Scientist: The target is a DUF5678 domain-containing protein from Bacteria candidate phyla: MAAIDWTKIYKKYKGLWVALKDDEQTVISSGKTLKETAEKAKTKGFEKPIFMRIPQRVSYFAGKNYIR

The starting nanobody, numbered sequentially along its chain, is: QVQLQESGGGLVQAGGSLRLSCAASGHTFSIIEIGWFRQAPGKEREFVGAINFGDDKTSYADSVKDRFTISRDNAKNTVYLEMNNLKPEDTAVYYCAAFSRVKYLFGIPSYRSYWGQGTQVTVSS

This is the structural model for those sequences.
Amino acid sequence: MAAIDWTKIYKKYKGLWVALKDDEQTVISSGKTLKETAEKAKTKGFEKPIFMRIPQRVSYFAGKNYIR
Amino acid sequence: QVQLQESGGGLVQAGGSLRLSCAASGHTFSIIEIGWFRQAPGKEREFVGAINFGDDKTSYADSVKDRFTISRDNAKNTVYLEMNNLKPEDTAVYYCAAFSRVKYLFGIPSYRSYWGQGTQVTVSS
């Protein structure tokens, strides 16, 4: 259920960096900066995770095409 | 699929200067940021500074601000760390790391890091 998983990630981590496992779904760590997020992931044994910055706004589909 | 090679390390007297290079090869168009890190014996690796490839904005750790300068040569895919007024506490192995876009997940770009093997900087008093 991709939409539900995405909503949970947005809600929990908006405005933050996250480090994910290679499954592209499991959050290892999060932080205000990439550096902090990477250091936390390394402490948990993940030296090369996938990184994403979760946008602050959760408006993926809500009329975002050329709002006037 | 990015390879990094640091160079320019060596022995230098306190108060001296040194310039490190980080040469990138492979999928260099995917690089969004290159950062410098260092690790002294018996200490944890620490952030030194970084340069964003989109706007060339730089950032630095407080301990090196005003003394270190990061710059970039777009034609050579090379990032430099210019270190001035070096101190014995700057002695460390210096690493560069590239943060590269690999794919989009749910419309958001995702990234991985790629690391060089490091170059030794030794500052004698």

Colleague: These structures and binding effects are model predictions, so experiments might show something different.

Scientist: The first round changes the binder's arginine 112 to isoleucine, in CDR3. The arginine forms a salt bridge with the target's Asp22, hydrogen-bonds to its Lys48 backbone and rests against its Ile50. Is predicted binding stronger or weaker?

Colleague: Much weaker, with no reliable bound arrangement, so the starting design remains the parent sequence. Isoleucine can supply neither the charge nor the side-chain hydrogen bond, which probably removes a polar anchor.

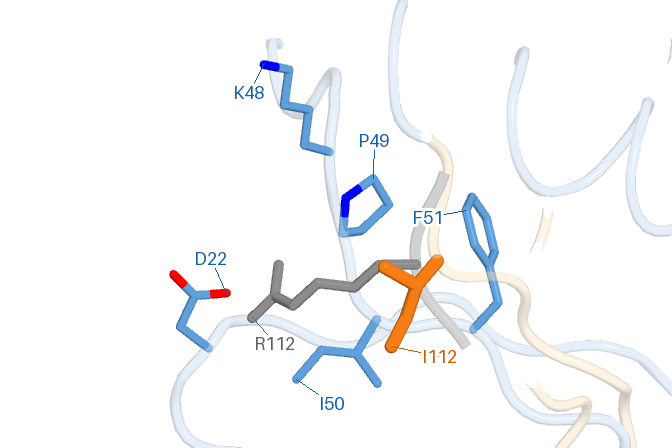
Arginine 112 to isoleucine is overlaid on the parent's pose, with the old side chain gray, the new one orange, and target residues including Asp22, Lys48 and Ile50 blue. Throughout, dashed lines are the polar contacts of just the one model drawn; the description keeps to bonds found in a majority of the models.

Scientist: Take lysine 103 to arginine, serine 110 to tyrosine and tyrosine 111 to aspartate, all in CDR3. The lysine pairs with target Glu24, and the serine touches target Met52. The tyrosine lies against target Trp17 and Phe51, with a backbone-to-backbone hydrogen bond to the latter. Is this variant expected to bind more tightly than the parent sequence?

Colleague: No, far less tightly, and its placement is uncertain. Aspartate may put a charge on an aromatic surface, and tyrosine may crowd position 110, but the effects can't be separated.

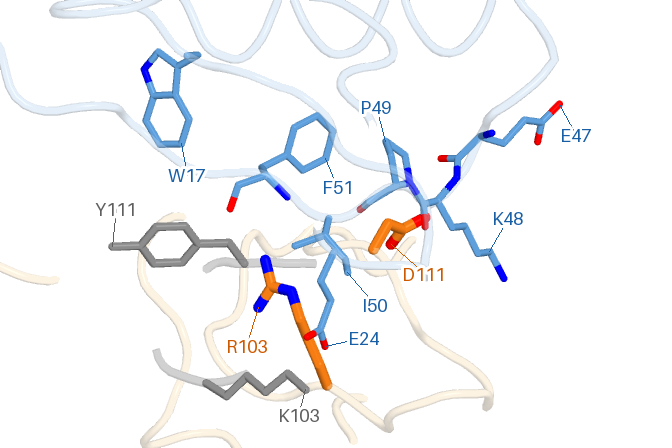
Lysine 103 to arginine and tyrosine 111 to aspartate are overlaid on the parent's pose near target Trp17, Glu24 and Phe51.

Scientist: CDR3's Leu105 sits against target Glu24 and Met52. Does leucine 105 to valine, with tyrosine 111 to proline beside target Trp17 and Phe51, hurt or help modelled binding?

Colleague: It hurts badly, and no dependable complex emerges. Proline lacks both the aromatic ring and a backbone NH, so it could disrupt pairing with the target's strand. Valine's shorter reach may contribute.

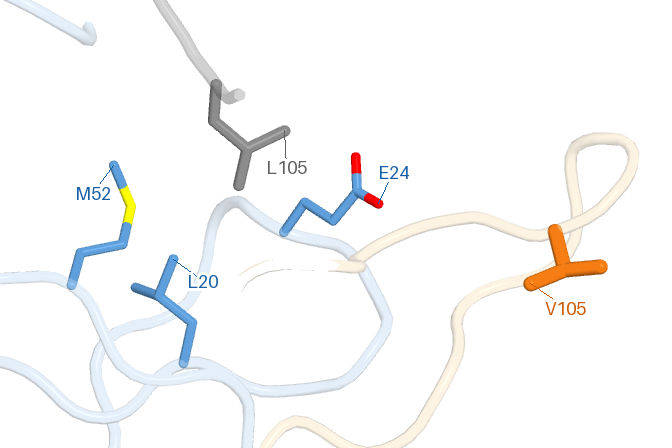
Leucine 105 to valine is overlaid on the parent's pose beside target Leu20, Glu24 and Met52.

Scientist: Also in CDR3, Phe99 touches target Leu34, while Ile108 nestles among target Trp6, Met52 and Pro55. Do phenylalanine 99 to valine and isoleucine 108 to lysine compromise predicted binding?

Colleague: Yes, severely, leaving the contacts unresolved. Burying lysine's charge among nonpolar groups is likely costly, and valine may fall short of the target's helix. Either could explain it.

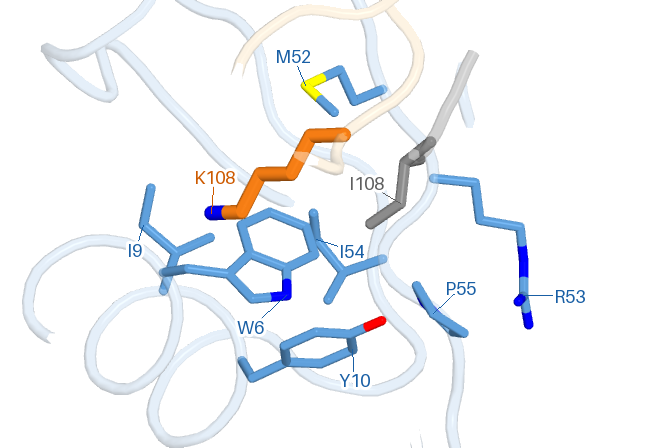
Isoleucine 108 to lysine is overlaid on the parent's pose among target Trp6, Met52 and Pro55.

Scientist: Next come phenylalanine 106 to leucine and glycine 107 to tryptophan, in CDR3. The phenylalanine meets target Trp6, while the glycine has no consistent partner. Is computed binding stronger or weaker?

Colleague: Far weaker, without a trustworthy pose. Leucine gives up aromatic packing, and tryptophan might prevent a loop shape that glycine allows.

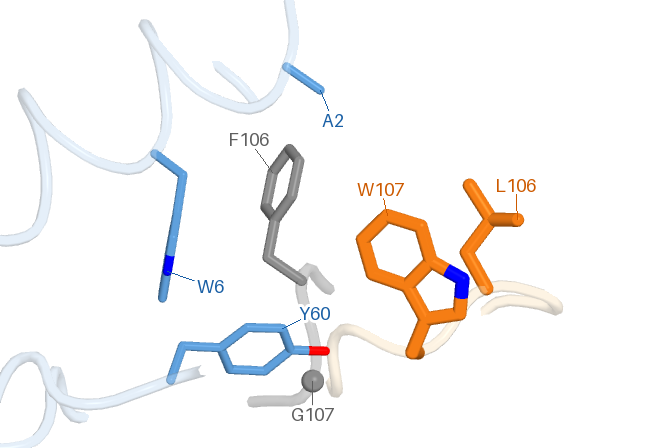
Phenylalanine 106 to leucine and glycine 107 to tryptophan are overlaid on the parent's pose near target Ala2, Trp6 and Tyr60.

Scientist: CDR3's Ser113 only grazes target Glu47 and Phe51. With serine 113 to arginine, is the nanobody predicted to bind more tightly?

Colleague: No, much less tightly, and it can't be placed with confidence. Despite the nearby glutamate, a long, charged side chain may suit the surface around target Phe51 poorly.

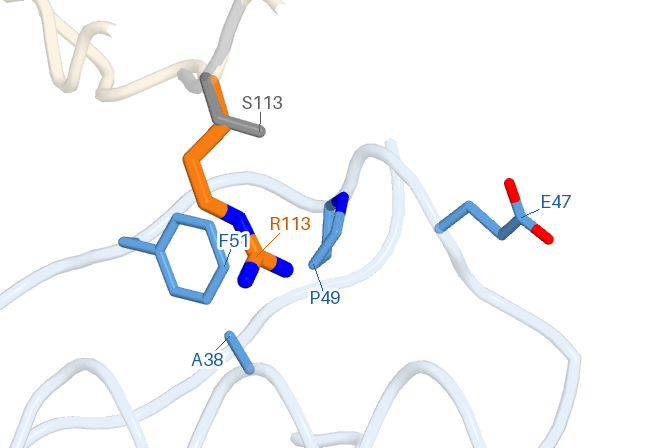
Serine 113 to arginine is overlaid on the parent's pose near target Glu47 and Phe51.

Scientist: Consider phenylalanine 99 to tyrosine alone, where the binder's ring meets target Leu34. Does it hurt or help in the predictions?

Colleague: It hurts greatly, with no clear binding geometry. Only a hydroxyl is added, which suggests this spot lacks either room for it or a hydrogen-bond partner.

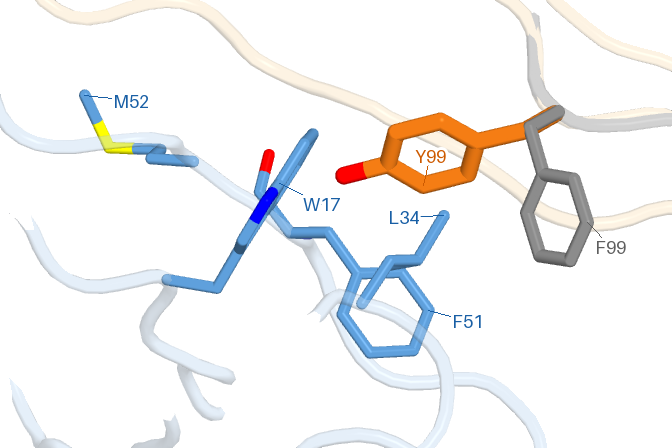
Phenylalanine 99 to tyrosine is overlaid on the parent's pose among target Trp17, Leu34 and Phe51.

Scientist: What about phenylalanine 106 to tryptophan, at the contact with target Trp6? Does that compromise predicted binding?

Colleague: No, it's an improvement, and this becomes the parent sequence. The tryptophan keeps that contact and also reaches target Ala3. Its broader ring probably covers more nonpolar surface.

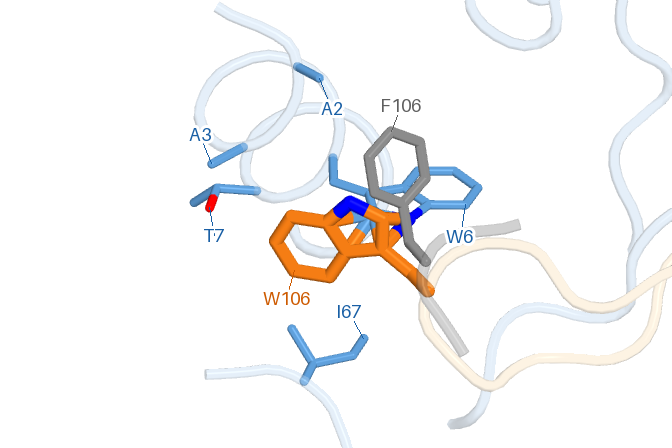
Phenylalanine 106 to tryptophan is shown beside target Ala3 and Trp6.

Scientist: This round combines valine 102 to isoleucine and serine 110 to alanine, in CDR3. The valine makes no lasting contact, and the serine rests on target Met52. Is expected binding stronger or weaker?

Colleague: Stronger, and both mutations carry forward. Ile102 reaches target Ile50, and Ala110 stays against target Met52. The binder shifts, bringing its Lys103 against target Glu24 and its Trp106 against target Ile9. Longer reach at 102 and a less polar residue at 110 could each suit this hydrophobic strand.

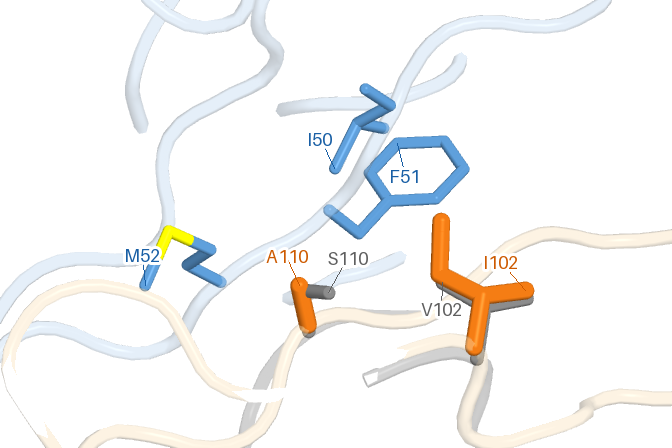
Serine 110 to alanine and valine 102 to isoleucine are shown with target Ile50, Phe51 and Met52.

Scientist: Now take lysine 103 to arginine, isoleucine 108 to valine and tyrosine 111 to tryptophan. On the target, the lysine pairs with Glu24, the isoleucine meets Trp6, Met52 and Pro55, and the tyrosine meets Trp17 and Phe51. Is modelled binding tighter than the parent sequence's?

Colleague: No, it's far looser, with no convincing pose. Each mutation preserves chemical class, so exact size and shape probably matter at one or more of these positions.

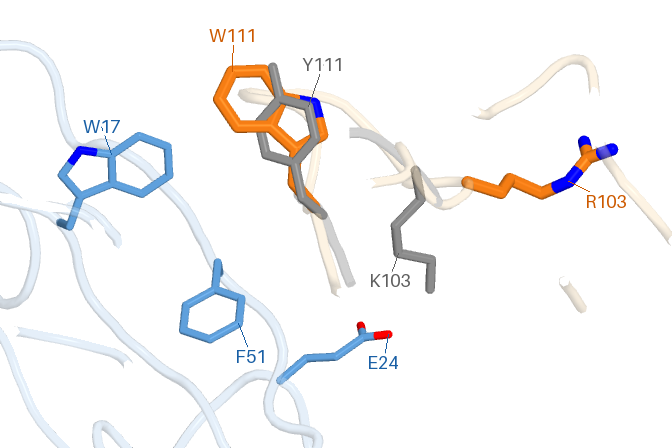
Tyrosine 111 to tryptophan and lysine 103 to arginine are overlaid on the parent's pose near target Trp17, Glu24 and Phe51.

Scientist: Here are phenylalanine 29 to serine in CDR1, asparagine 52 to aspartate in CDR2 and serine 113 to tyrosine. The first two have no steady target partner, and Ser113 just brushes target Phe51. Does the set hurt or help predicted binding?

Colleague: It helps, and all three join the parent sequence. Tyr113 settles against target Phe51, although Trp106 loses target Ile9 and Arg112 loses target Ile50. The new aromatic packing is a plausible reason, but it isn't isolated. Binder Ser29 and Asp52 still make no consistent contact, so contacts can't explain any part they play.

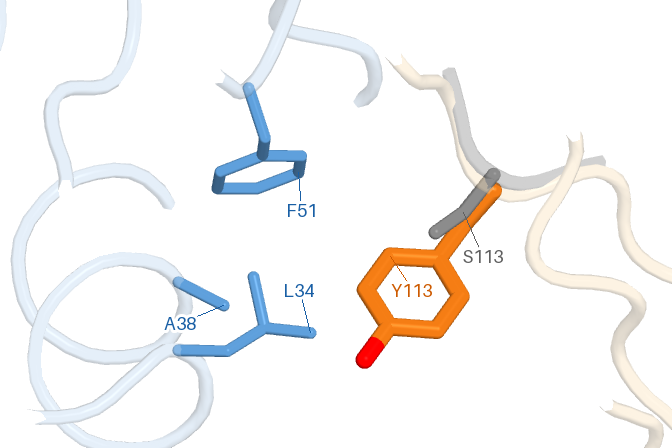
Serine 113 to tyrosine is shown with target Leu34, Ala38 and Phe51.

Scientist: Next are isoleucine 32 to valine, tryptophan 106 to glycine and tyrosine 113 to phenylalanine. Ile32, in CDR1, has no regular contact, Trp106 touches target Trp6, and Tyr113 touches target Phe51. Do these compromise computed binding?

Colleague: Yes, heavily. Val32 still has no steady partner, Gly106 makes a backbone hydrogen bond to target Tyr10, and Phe113 touches target Leu34 and Phe51. Leu105 picks up target Trp6, which Ile108 trades for target Tyr10. Meanwhile Ala110 loses target Met52, and Tyr111 loses target Trp17. Removing the large ring may let the loop rearrange into a poorer fit despite the new contacts.

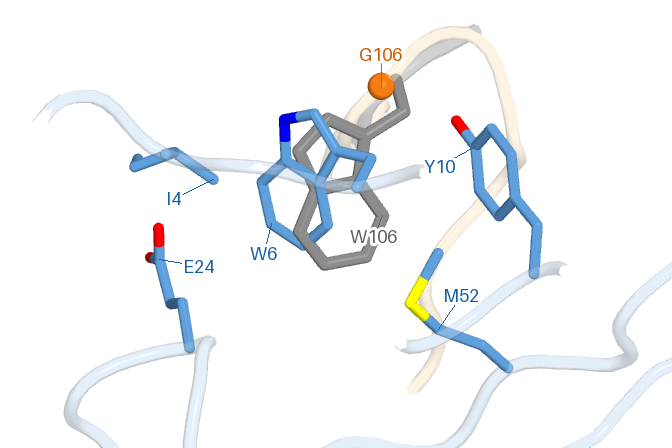
Tryptophan 106 to glycine is shown near target Trp6 and Tyr10.

Scientist: Leu105 and Ala110 both lean on target Met52, and the leucine also meets target Glu24. With leucine 105 to valine and alanine 110 to phenylalanine, is predicted binding stronger or weaker?

Colleague: Much weaker, and the interface is undefined. Both variants with a ring at 110 fare badly, suggesting limited space. However, both with valine at 105 do too, so the cause stays open.

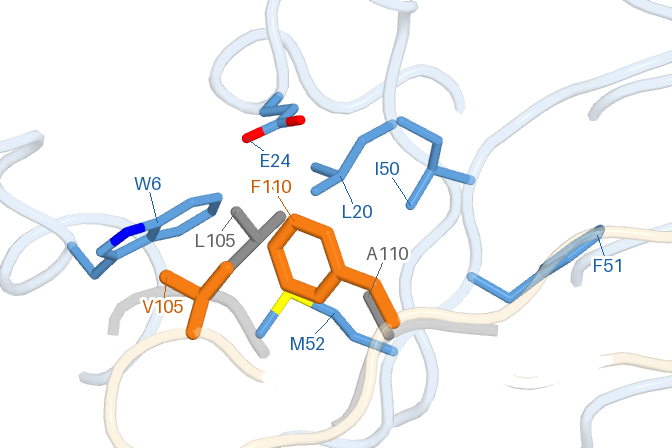
Alanine 110 to phenylalanine and leucine 105 to valine are shown around target Glu24, Ile50 and Met52.

Scientist: Consider leucine 105 to asparagine, at that same contact, with tyrosine 111 to glutamine, against target Trp17 and Phe51. Is this variant expected to bind more tightly?

Colleague: No, far less tightly, with no reliable placement. Polar amides probably replace the leucine and the aromatic ring poorly, since burying them costs hydrogen bonds to water.

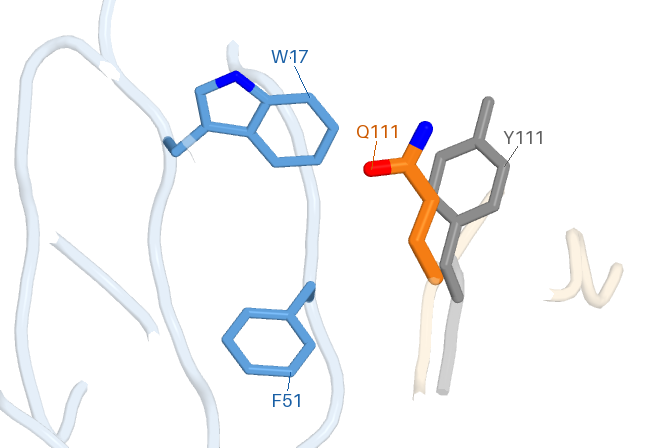
Tyrosine 111 to glutamine is overlaid on the parent's pose beside target Trp17 and Phe51.

Scientist: Trp106 lies on target Trp6, while CDR3's Pro109 skims target Phe51 and Met52. Do tryptophan 106 to isoleucine and proline 109 to phenylalanine hurt or help modelled binding?

Colleague: They hurt a great deal, and the new contacts can't be trusted. Isoleucine lacks the broad, flat face, and losing proline may loosen the loop.

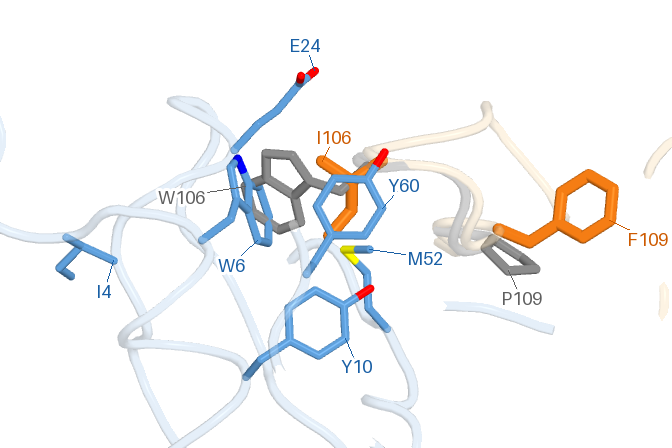
Tryptophan 106 to isoleucine and proline 109 to phenylalanine are shown near target Trp6, Tyr10 and Met52.

Scientist: Take isoleucine 108 to valine, among target Trp6, Met52 and Pro55, with tyrosine 113 to methionine, against target Phe51. Does the pair compromise predicted binding?

Colleague: Yes, though less drastically than the other losses. Val108 keeps the same partners, and Met113 touches target Leu34 and Phe51. Arg112 regains target Ile50 but loses its hydrogen bond to the target's Lys48 backbone. That loss, or less complete packing by the smaller side chains, may be responsible.

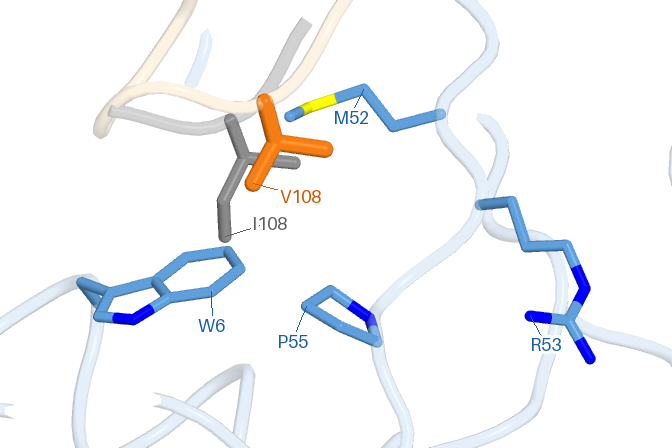
Isoleucine 108 to valine is shown among target Trp6, Met52 and Pro55.

Scientist: Now come phenylalanine 99 to methionine, isoleucine 102 to arginine and leucine 105 to lysine. On the target, the phenylalanine now meets Trp17, Leu34 and Phe51, the isoleucine meets Ile50, and the leucine meets Glu24 and Met52. Is computed binding stronger or weaker?

Colleague: Far weaker, with no credible bound pose. Charges probably suit these packing positions poorly, even with target Glu24 nearby, and losing the ring at 99 may add to the cost.

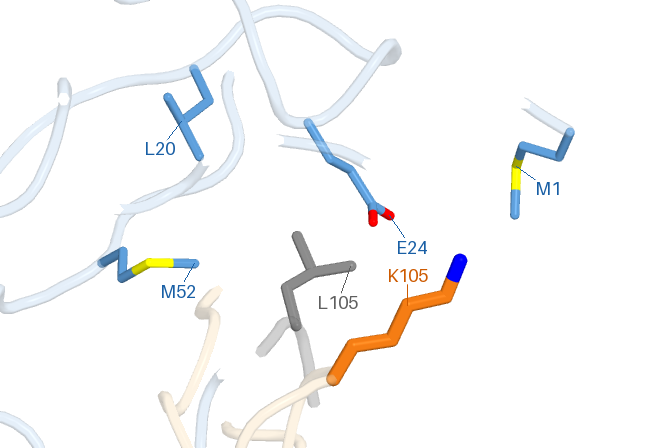
Leucine 105 to lysine is shown near target Leu20, Glu24 and Met52.

Scientist: Which design comes out best overall?

Colleague: The one carrying Ser29, Asp52, Ile102, Trp106, Ala110 and Tyr113. It is predicted to bind far better than the start, with a confidently modelled interface: QVQLQESGGGLVQAGGSLRLSCAASGHTSSIIEIGWFRQAPGKEREFVGAIDFGDDKTSYADSVKDRFTISRDNAKNTVYLEMNNLKPEDTAVYYCAAFSRIKYLWGIPAYRYYWGQGTQVTVSS

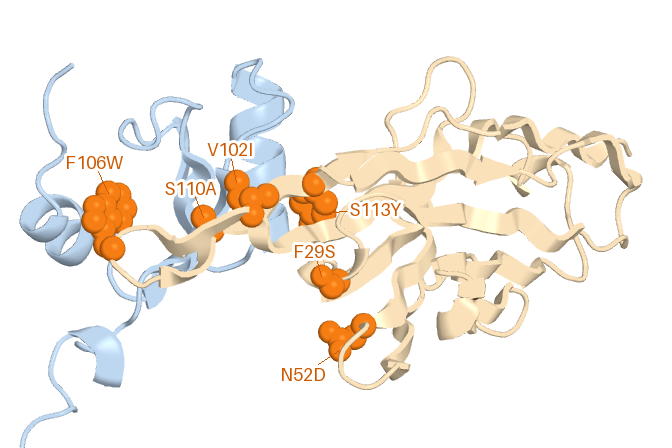
The final complex shows the target in pale blue and the binder in pale orange, with side chains that differ from the start as orange spheres.

Scientist: So what does this target want from a binder?

Colleague: The predictions favor a CDR3 that fits closely around the target's Ile50, Phe51 and Met52 strand. The binder's aromatic Phe99, Tyr111 and Tyr113 gather around target Phe51, with Tyr111 also pairing backbones. Its aliphatic Ile102 covers target Ile50, while Leu105, Ile108 and a small Ala110 surround target Met52. A broad ring at 106 suits target Trp6, and tryptophan there is the only gain traced to a single mutation. Positive charge is favored where Arg112 meets target Asp22 and Lys103 meets target Glu24.

The clearest things to avoid are isoleucine at 112, tyrosine at 99 and arginine at 113. Less directly, the combined mutations argue against bulk at 110, replacing Tyr111, disturbing the loop's Gly107 or Pro109, and putting shorter, polar or charged side chains at the hydrophobic contacts.